# Mutating a nanobody against a carrier domain-containing protein

The target is a carrier domain-containing protein: MTREQISELCVASLAKTLRLSPDRIDTTSKFSRLGLDSAMVVYVMMELEEKLGLEMSMDDLYDYPTIDELSQQLAGRCAARSAA

The starting nanobody, numbered sequentially rather than by an antibody scheme: EVQLVESGGGLVQPGGSLRLSCAASGFTFDRKSVIGWVRRAPGKGEELVAYIRLSSGSTWYADSVKGRFTISADISKNTAYLQMNSLRVEDTAVYYCARIGRDYETGDFTIYWGQGTLVTVSS

Predicted starting complex, target first:
């Protein structure tokens, strides 16, 4: 999966969780500034794990706290898994 | 009626211990759920303290509590626990249990919250 595909998954998940149009999701803002509480961020993590088939933890979302940063990190992990 | 009920809070001196419980009523914990503890203190906002994945038993802890707090669950009793050791004044907060997962009936994203239990760490 590409960074763009992963970014689209993140946008869809946040839009659904926040009950907003995908157009309203700023991929450069920290998750906390988008209105997500800690439990919502855990749920987004759970959804991403399921869709990507990756193992994650909240450390990933704290270390990469925007959609742009997180999607770049996850794309690298998806590429590494496929090359292995 | 779906409820999470926390208990075990109270007043304790620095260095003391408490064990919080979070019991589900009106639903059962399922293996696709995550059970978490979140705390809110005046002036600090909210902080995710710990969670446990019911599918595997794997756990996560915030850096502020690592080595002092332990989360566990007994699925057969529909209960999760937070053992808090070596308590500090900065651990003073209202602690909330949350069940994070999908609603069995609708399949929709759902977070069930408890009402909170107060932990005060003070001399």

Every structure and binding outcome here comes from prediction, not measurement.

## Trial 1

What does G101Y+I111V do to the starting design?

Predicted affinity is lower, so the start remains the current lead. In CDR3, the shorter V111 keeps target A39 but loses M40, while Y101 finds no steady partner. Binder R102 also loses its salt bridge to target E47.

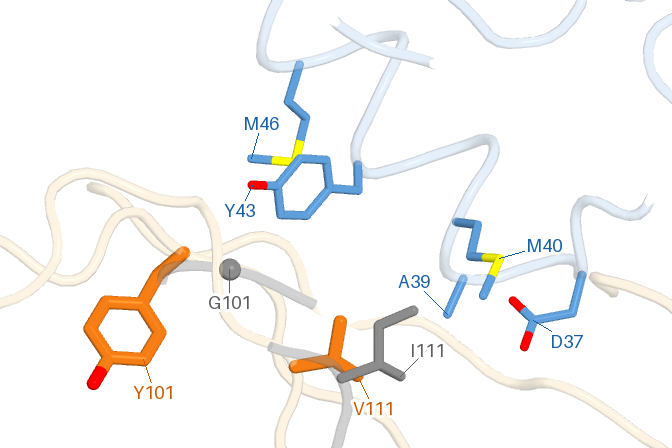
G101Y+I111V near target A39, M40, Y43 and M46, with old side chains gray, new ones orange and target residues blue. Dashes in these pictures mark polar contacts in a single prediction; the description keeps to bonds found in a majority of the models.

## Trial 2

How does K32S+F109Q fare?

The pair is predicted to be advantageous and is carried forward. CDR1 position 32 still only grazes target M46, and Q109 in CDR3 keeps target Y43 while giving up T17 and M40. These contacts do not explain the gain.

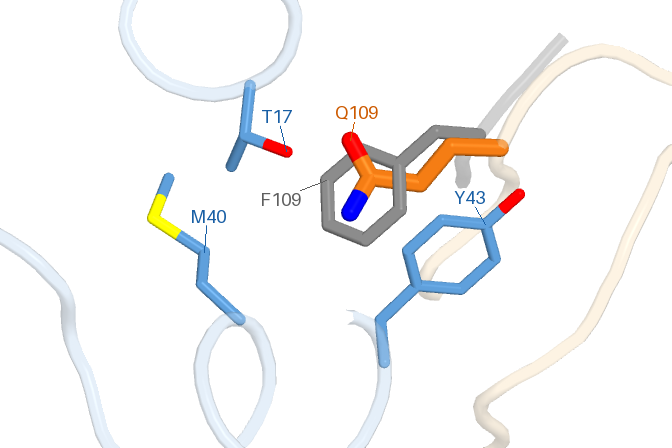
F109Q beside target T17, M40 and Y43.

## Trial 3

What follows from R53H+G107Y?

Predicted affinity is lower, and both are dropped. In CDR2, R53 forms a salt bridge with target E49 and a hydrogen bond to the M56 backbone. The shorter, mostly neutral histidine only hydrogen-bonds to E49, suggesting that reach and charge matter. Binder Y107 makes no lasting contact.

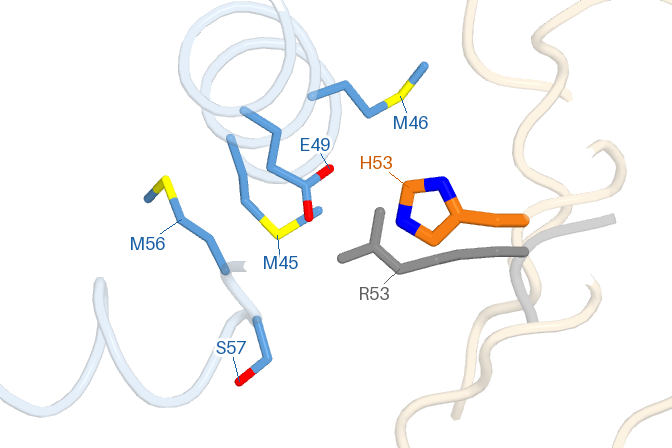
R53H near target E49 and M56.

## Trial 4

How does A98Q+G101F compare with the current lead?

It is predicted to be severely damaging and is discarded. In CDR3, Q98 settles against target A39, while F101 loses glycine's faint contact with target Y43 and M46. The added bulk may distort the loop, though the contacts alone hardly explain so large a drop.

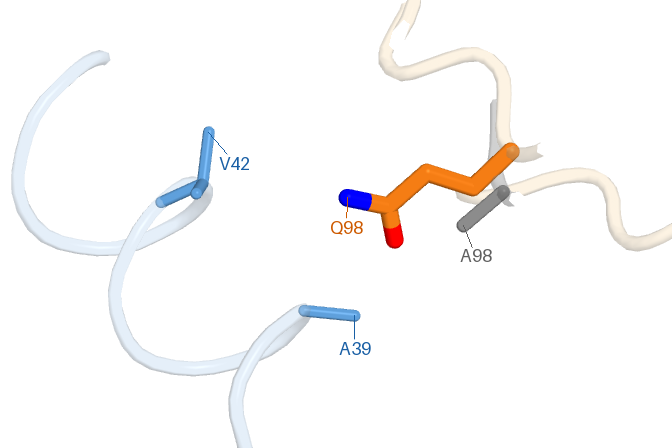
A98Q beside target A39 and V42.

## Trial 5

What happens with A98R+I111K?

Predicted affinity is lower, so neither stays. Binder R98 meets target A39, but K111 abandons A39 and M40, and other CDR3 contacts rearrange. This nonpolar patch probably suits charged side chains poorly.

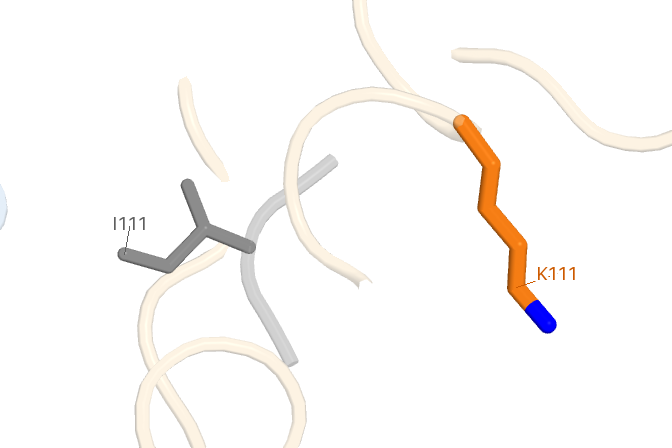
I111K, with the old binder laid onto the new pose and no target residue near enough to draw.

## Trial 6

What is the effect of R53K+S55R+T110S?

Predicted affinity is higher, making this the current lead. In CDR2, K53 preserves arginine's bonds to target E49 and M56 and adds a salt bridge to E55. Binder R55 and S110 have no steady partners. A better match to the acidic patch is plausible, but no mutation is tested alone.

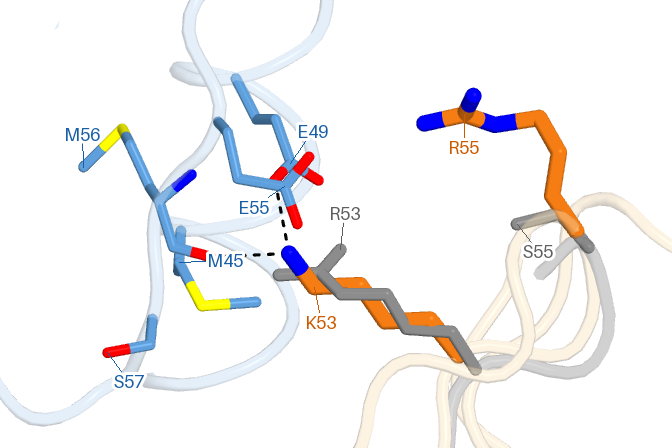
R53K+S55R near target E49, E55 and M56.

## Trial 7

Does D108E+Q109L change the prediction?

Predicted affinity is much lower, and the pair is rejected. In CDR3, E108 keeps its charge yet loses the salt bridge to target K16. L109 lies against target Y43, M46 and E47 but cannot make glutamine's hydrogen bond to T17. Binder I100 and R102 also lose contacts, suggesting a wider loop disturbance.

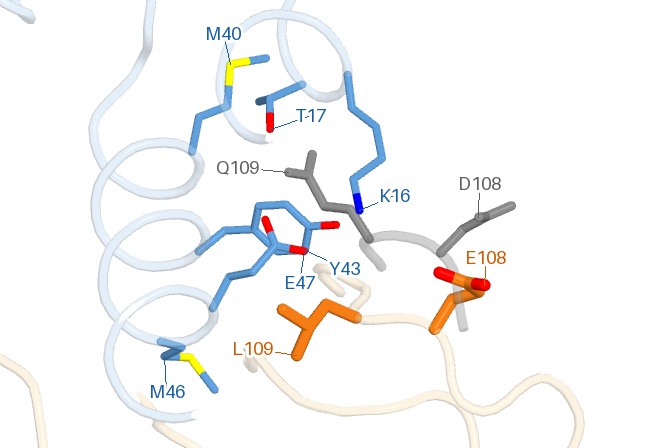
D108E+Q109L near target K16, T17, Y43, M46 and E47.

## Trial 8

Where does V34G+R55A+I111T leave the design?

The set is predicted to be strongly damaging and is dropped. Without a side chain, binder G34 loses target V42 and only skims M46. The more polar T111 loses target M40 and scarcely reaches A39. Lost hydrophobic packing is the likely cause, as binder position 55 has no steady contact either way.

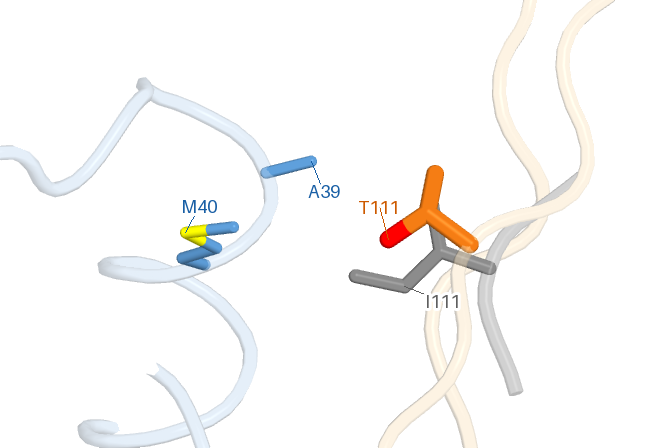
I111T beside target A39 and M40.

## Trial 9

What comes of S32D+R55K+R102Y?

The current lead stands, as predicted affinity is lower. In CDR3, Y102 touches target Y43, E47 and E50 but lacks arginine's hydrogen bond and salt bridges. A new bridge from binder K55 to target E50 apparently fails to compensate, and binder D32 remains peripheral.

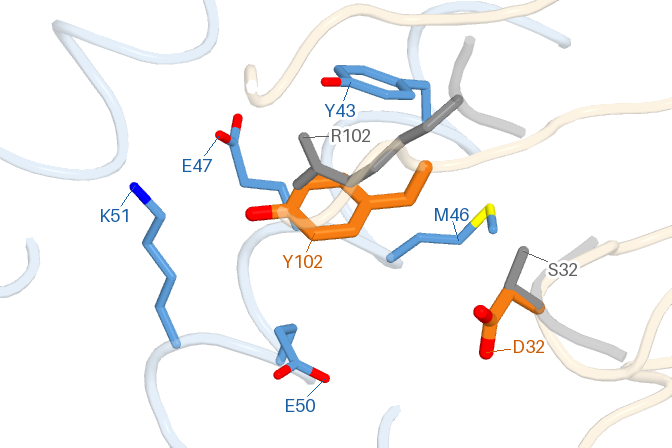
S32D+R102Y near target Y43, M46, E47 and E50.

## Trial 10

How does the design respond to I100L+G107M?

Predicted affinity is far lower, so neither is kept. Binder I100 spans target A39, V42, Y43 and M46, whereas leucine reaches only A39 and V42. Binder R102 also lets go of target Y43, and M107 finds no stable partner. Side-chain shape at 100 seems to matter beyond hydrophobicity.

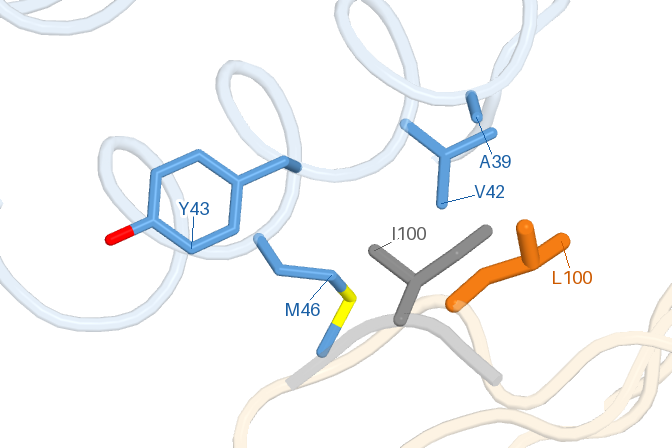
I100L beside target A39, V42, Y43 and M46.

## Trial 11

What about V34L+I100L+I111V?

These swaps are predicted to be damaging and are set aside. Binder L34 retains target V42 and M46, but L100 again misses target Y43 and M46, and V111 misses target M40. Even conservative changes appear able to loosen the fit against this helix.

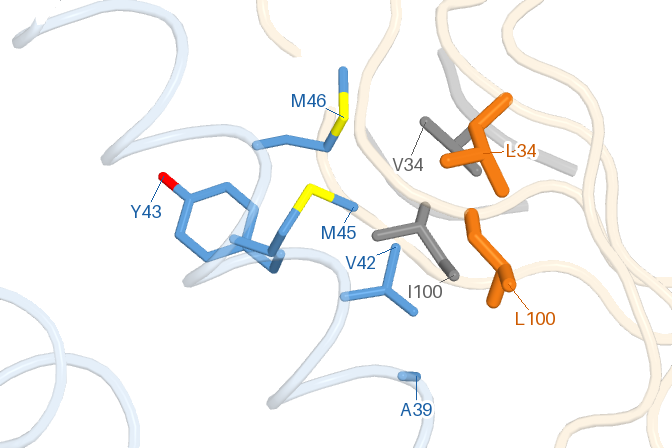
V34L+I100L near target A39, V42, Y43 and M46.

## Trial 12

What does S32I+R102L bring?

It brings lower predicted affinity and is not retained. Binder L102 still rests on target Y43 but cannot hydrogen-bond to it or pair with E47 and E50. Since binder I32 merely brushes target M46, losing arginine is the likelier cause.

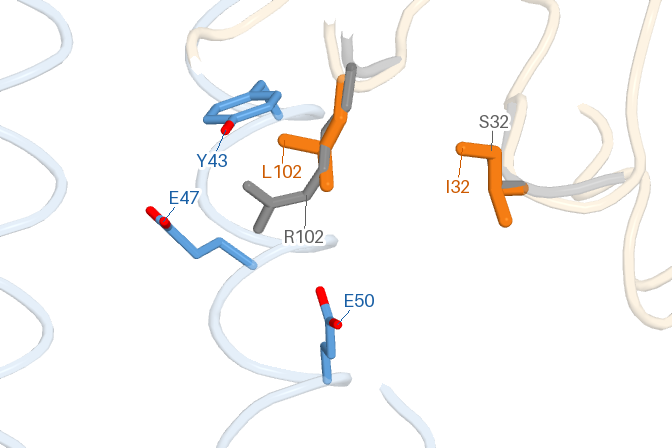
S32I+R102L near target Y43, E47 and E50.

## Trial 13

How does G101W+D108Y turn out?

This CDR3 pair is predicted to be damaging, leaving the current lead unchanged. W101 gains no real contact for its size, and the neutral Y108 forfeits the salt bridge to target K16. Binder Q109 also loses its hydrogen bond to target T17. Either mutation could be responsible.

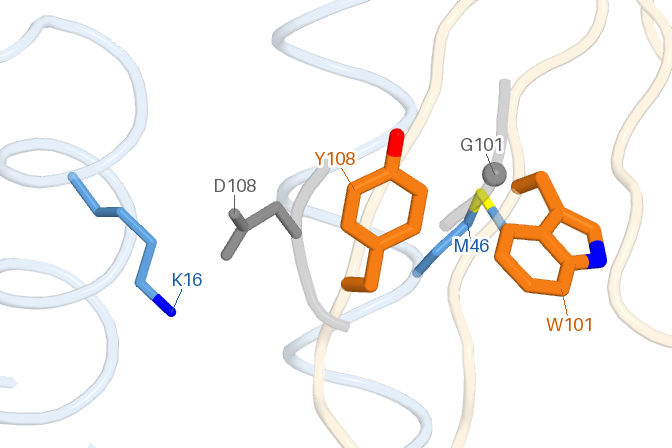
G101W+D108Y near target K16 and M46.

## Trial 14

What results from Q109Y+I111V?

The pair is predicted to be tolerated, with about the same affinity, and is not adopted. Binder Y109 trades a hydrogen bond for packing across target T17, A39, M40 and Y43. That may offset binder V111 losing target M40.

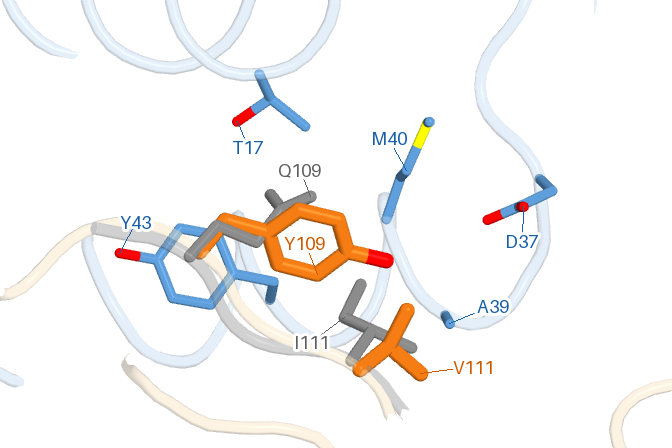
Q109Y+I111V beside target T17, A39, M40 and Y43.

## Trial 15

How does K53R+Q109I compare?

Predicted affinity is lower, and both are dropped. Restoring binder R53 removes the salt bridge to target E55, while I109 gains target M40 but loses the T17 hydrogen bond. The lost polar contacts may outweigh the new packing.

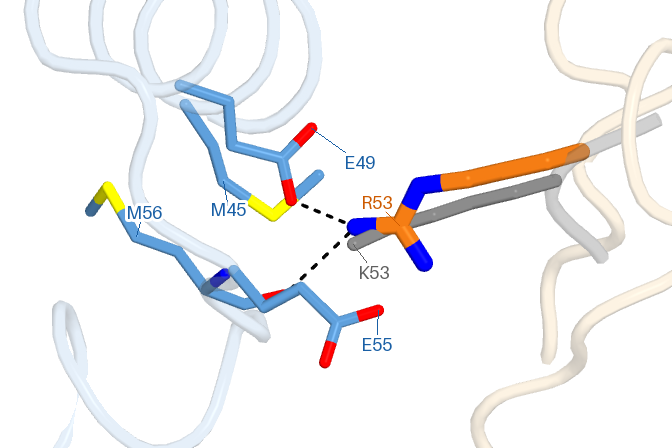
K53R near target E49, E55 and M56.

## Trial 16

What does V34I+S56N do?

It is predicted to be advantageous and becomes the current lead. In CDR1, I34 holds target V42 and M46 with a larger side chain. In CDR2, N56 hydrogen-bonds to target E55, and R55 now forms salt bridges with target E49 and E55. Fuller packing, this polar network or both may help, even though binder I100 loses target M46.

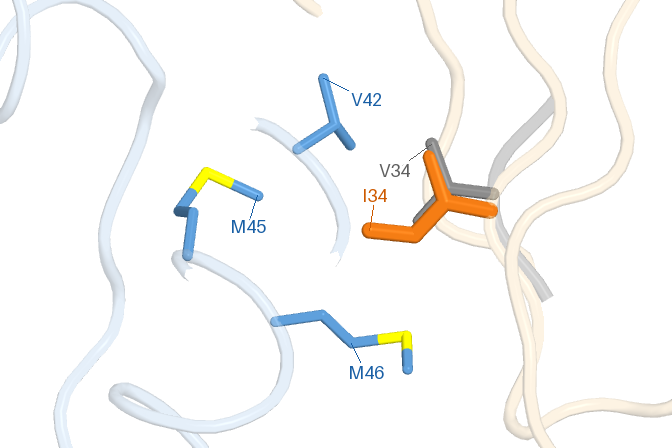
V34I beside target V42, M45 and M46.

## Trial 17

What is the outcome of S32Y+S58R+G101L?

Predicted affinity is much lower, so the set is discarded. Binder R58 turns a hydrogen bond with target E55 into a salt bridge, but binder Y32 and L101 only graze the target. The hydrogen bonds from binder R102 and Q109 to target Y43 and T17 disappear, perhaps because bulk at 101 shifts CDR3.

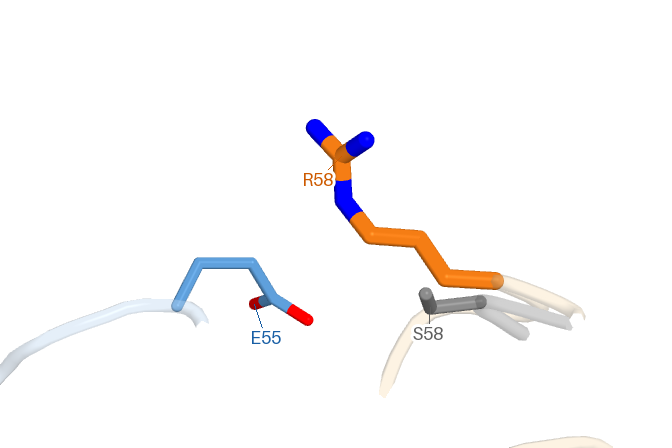
S58R beside target E55.

## Trial 18

How does I34V+I100V fare?

The pair is predicted to be damaging and is not kept. Both valines retain their predecessors' partners, and V100 even regains target M46. However, binder L48 and K53 lose packing against target V42 and E49, respectively. Smaller side chains may fill the interface less snugly.

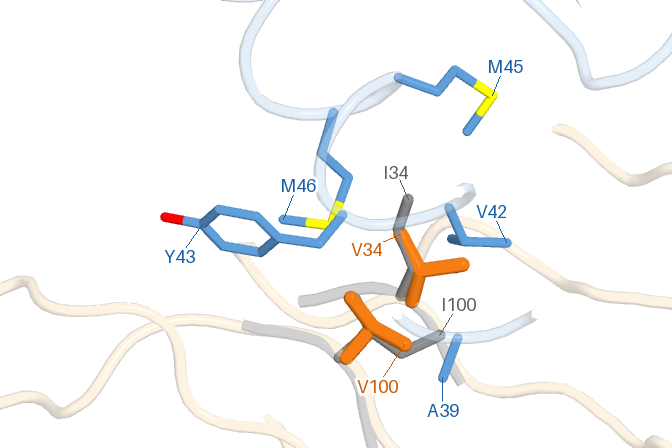
I34V+I100V near target A39, V42, Y43 and M46.

## What this target wants from a binder

The best design comes from trial 16. It carries K32S+V34I+R53K+S55R+S56N+F109Q+T110S, with a confidently modelled interface and far higher predicted affinity than the start.

Its sequence is: EVQLVESGGGLVQPGGSLRLSCAASGFTFDRSSIIGWVRRAPGKGEELVAYIKLRNGSTWYADSVKGRFTISADISKNTAYLQMNSLRVEDTAVYYCARIGRDYETGDQSIYWGQGTLVTVSS

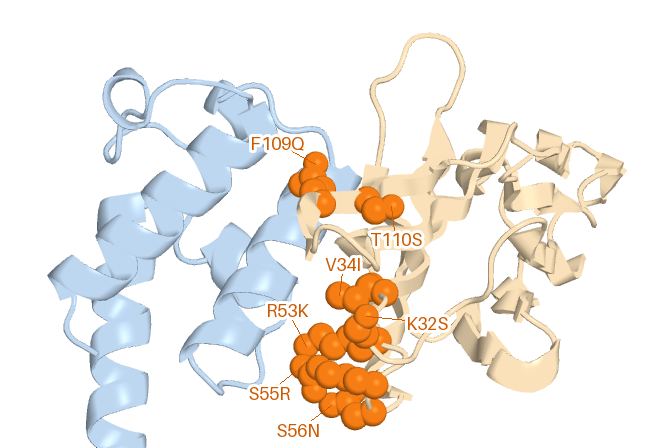
The final complex, with the target pale blue, the binder pale orange and side chains that differ from the start as orange spheres.

The predictions favor isoleucines at binder positions 34, 100 and 111, covering the target's helical patch of A39, M40, V42, Y43 and M46. Binder L48 and W113 join that patch, Y51 and W60 cover target M58, and binder E46 hydrogen-bonds to target S38, though these positions are never varied.

Around this core, they favor complementary polar side chains. Binder K53, R55, N56 and S58 face the acidic patch at target E49 and E55. Binder R102 engages target Y43, E47 and E50, and binder D108 can pair with target K16. At binder position 109, glutamine hydrogen-bonds to target T17, while tyrosine is tolerated alongside I111V.

Because mutations always come in groups, individual effects remain inferences. With that caution, the predictions disfavor bulk at binder positions 98, 101 and 107, leucine at 100, loss of positive charge at 53 or 102, and glycine, polar or charged replacements in the hydrophobic core.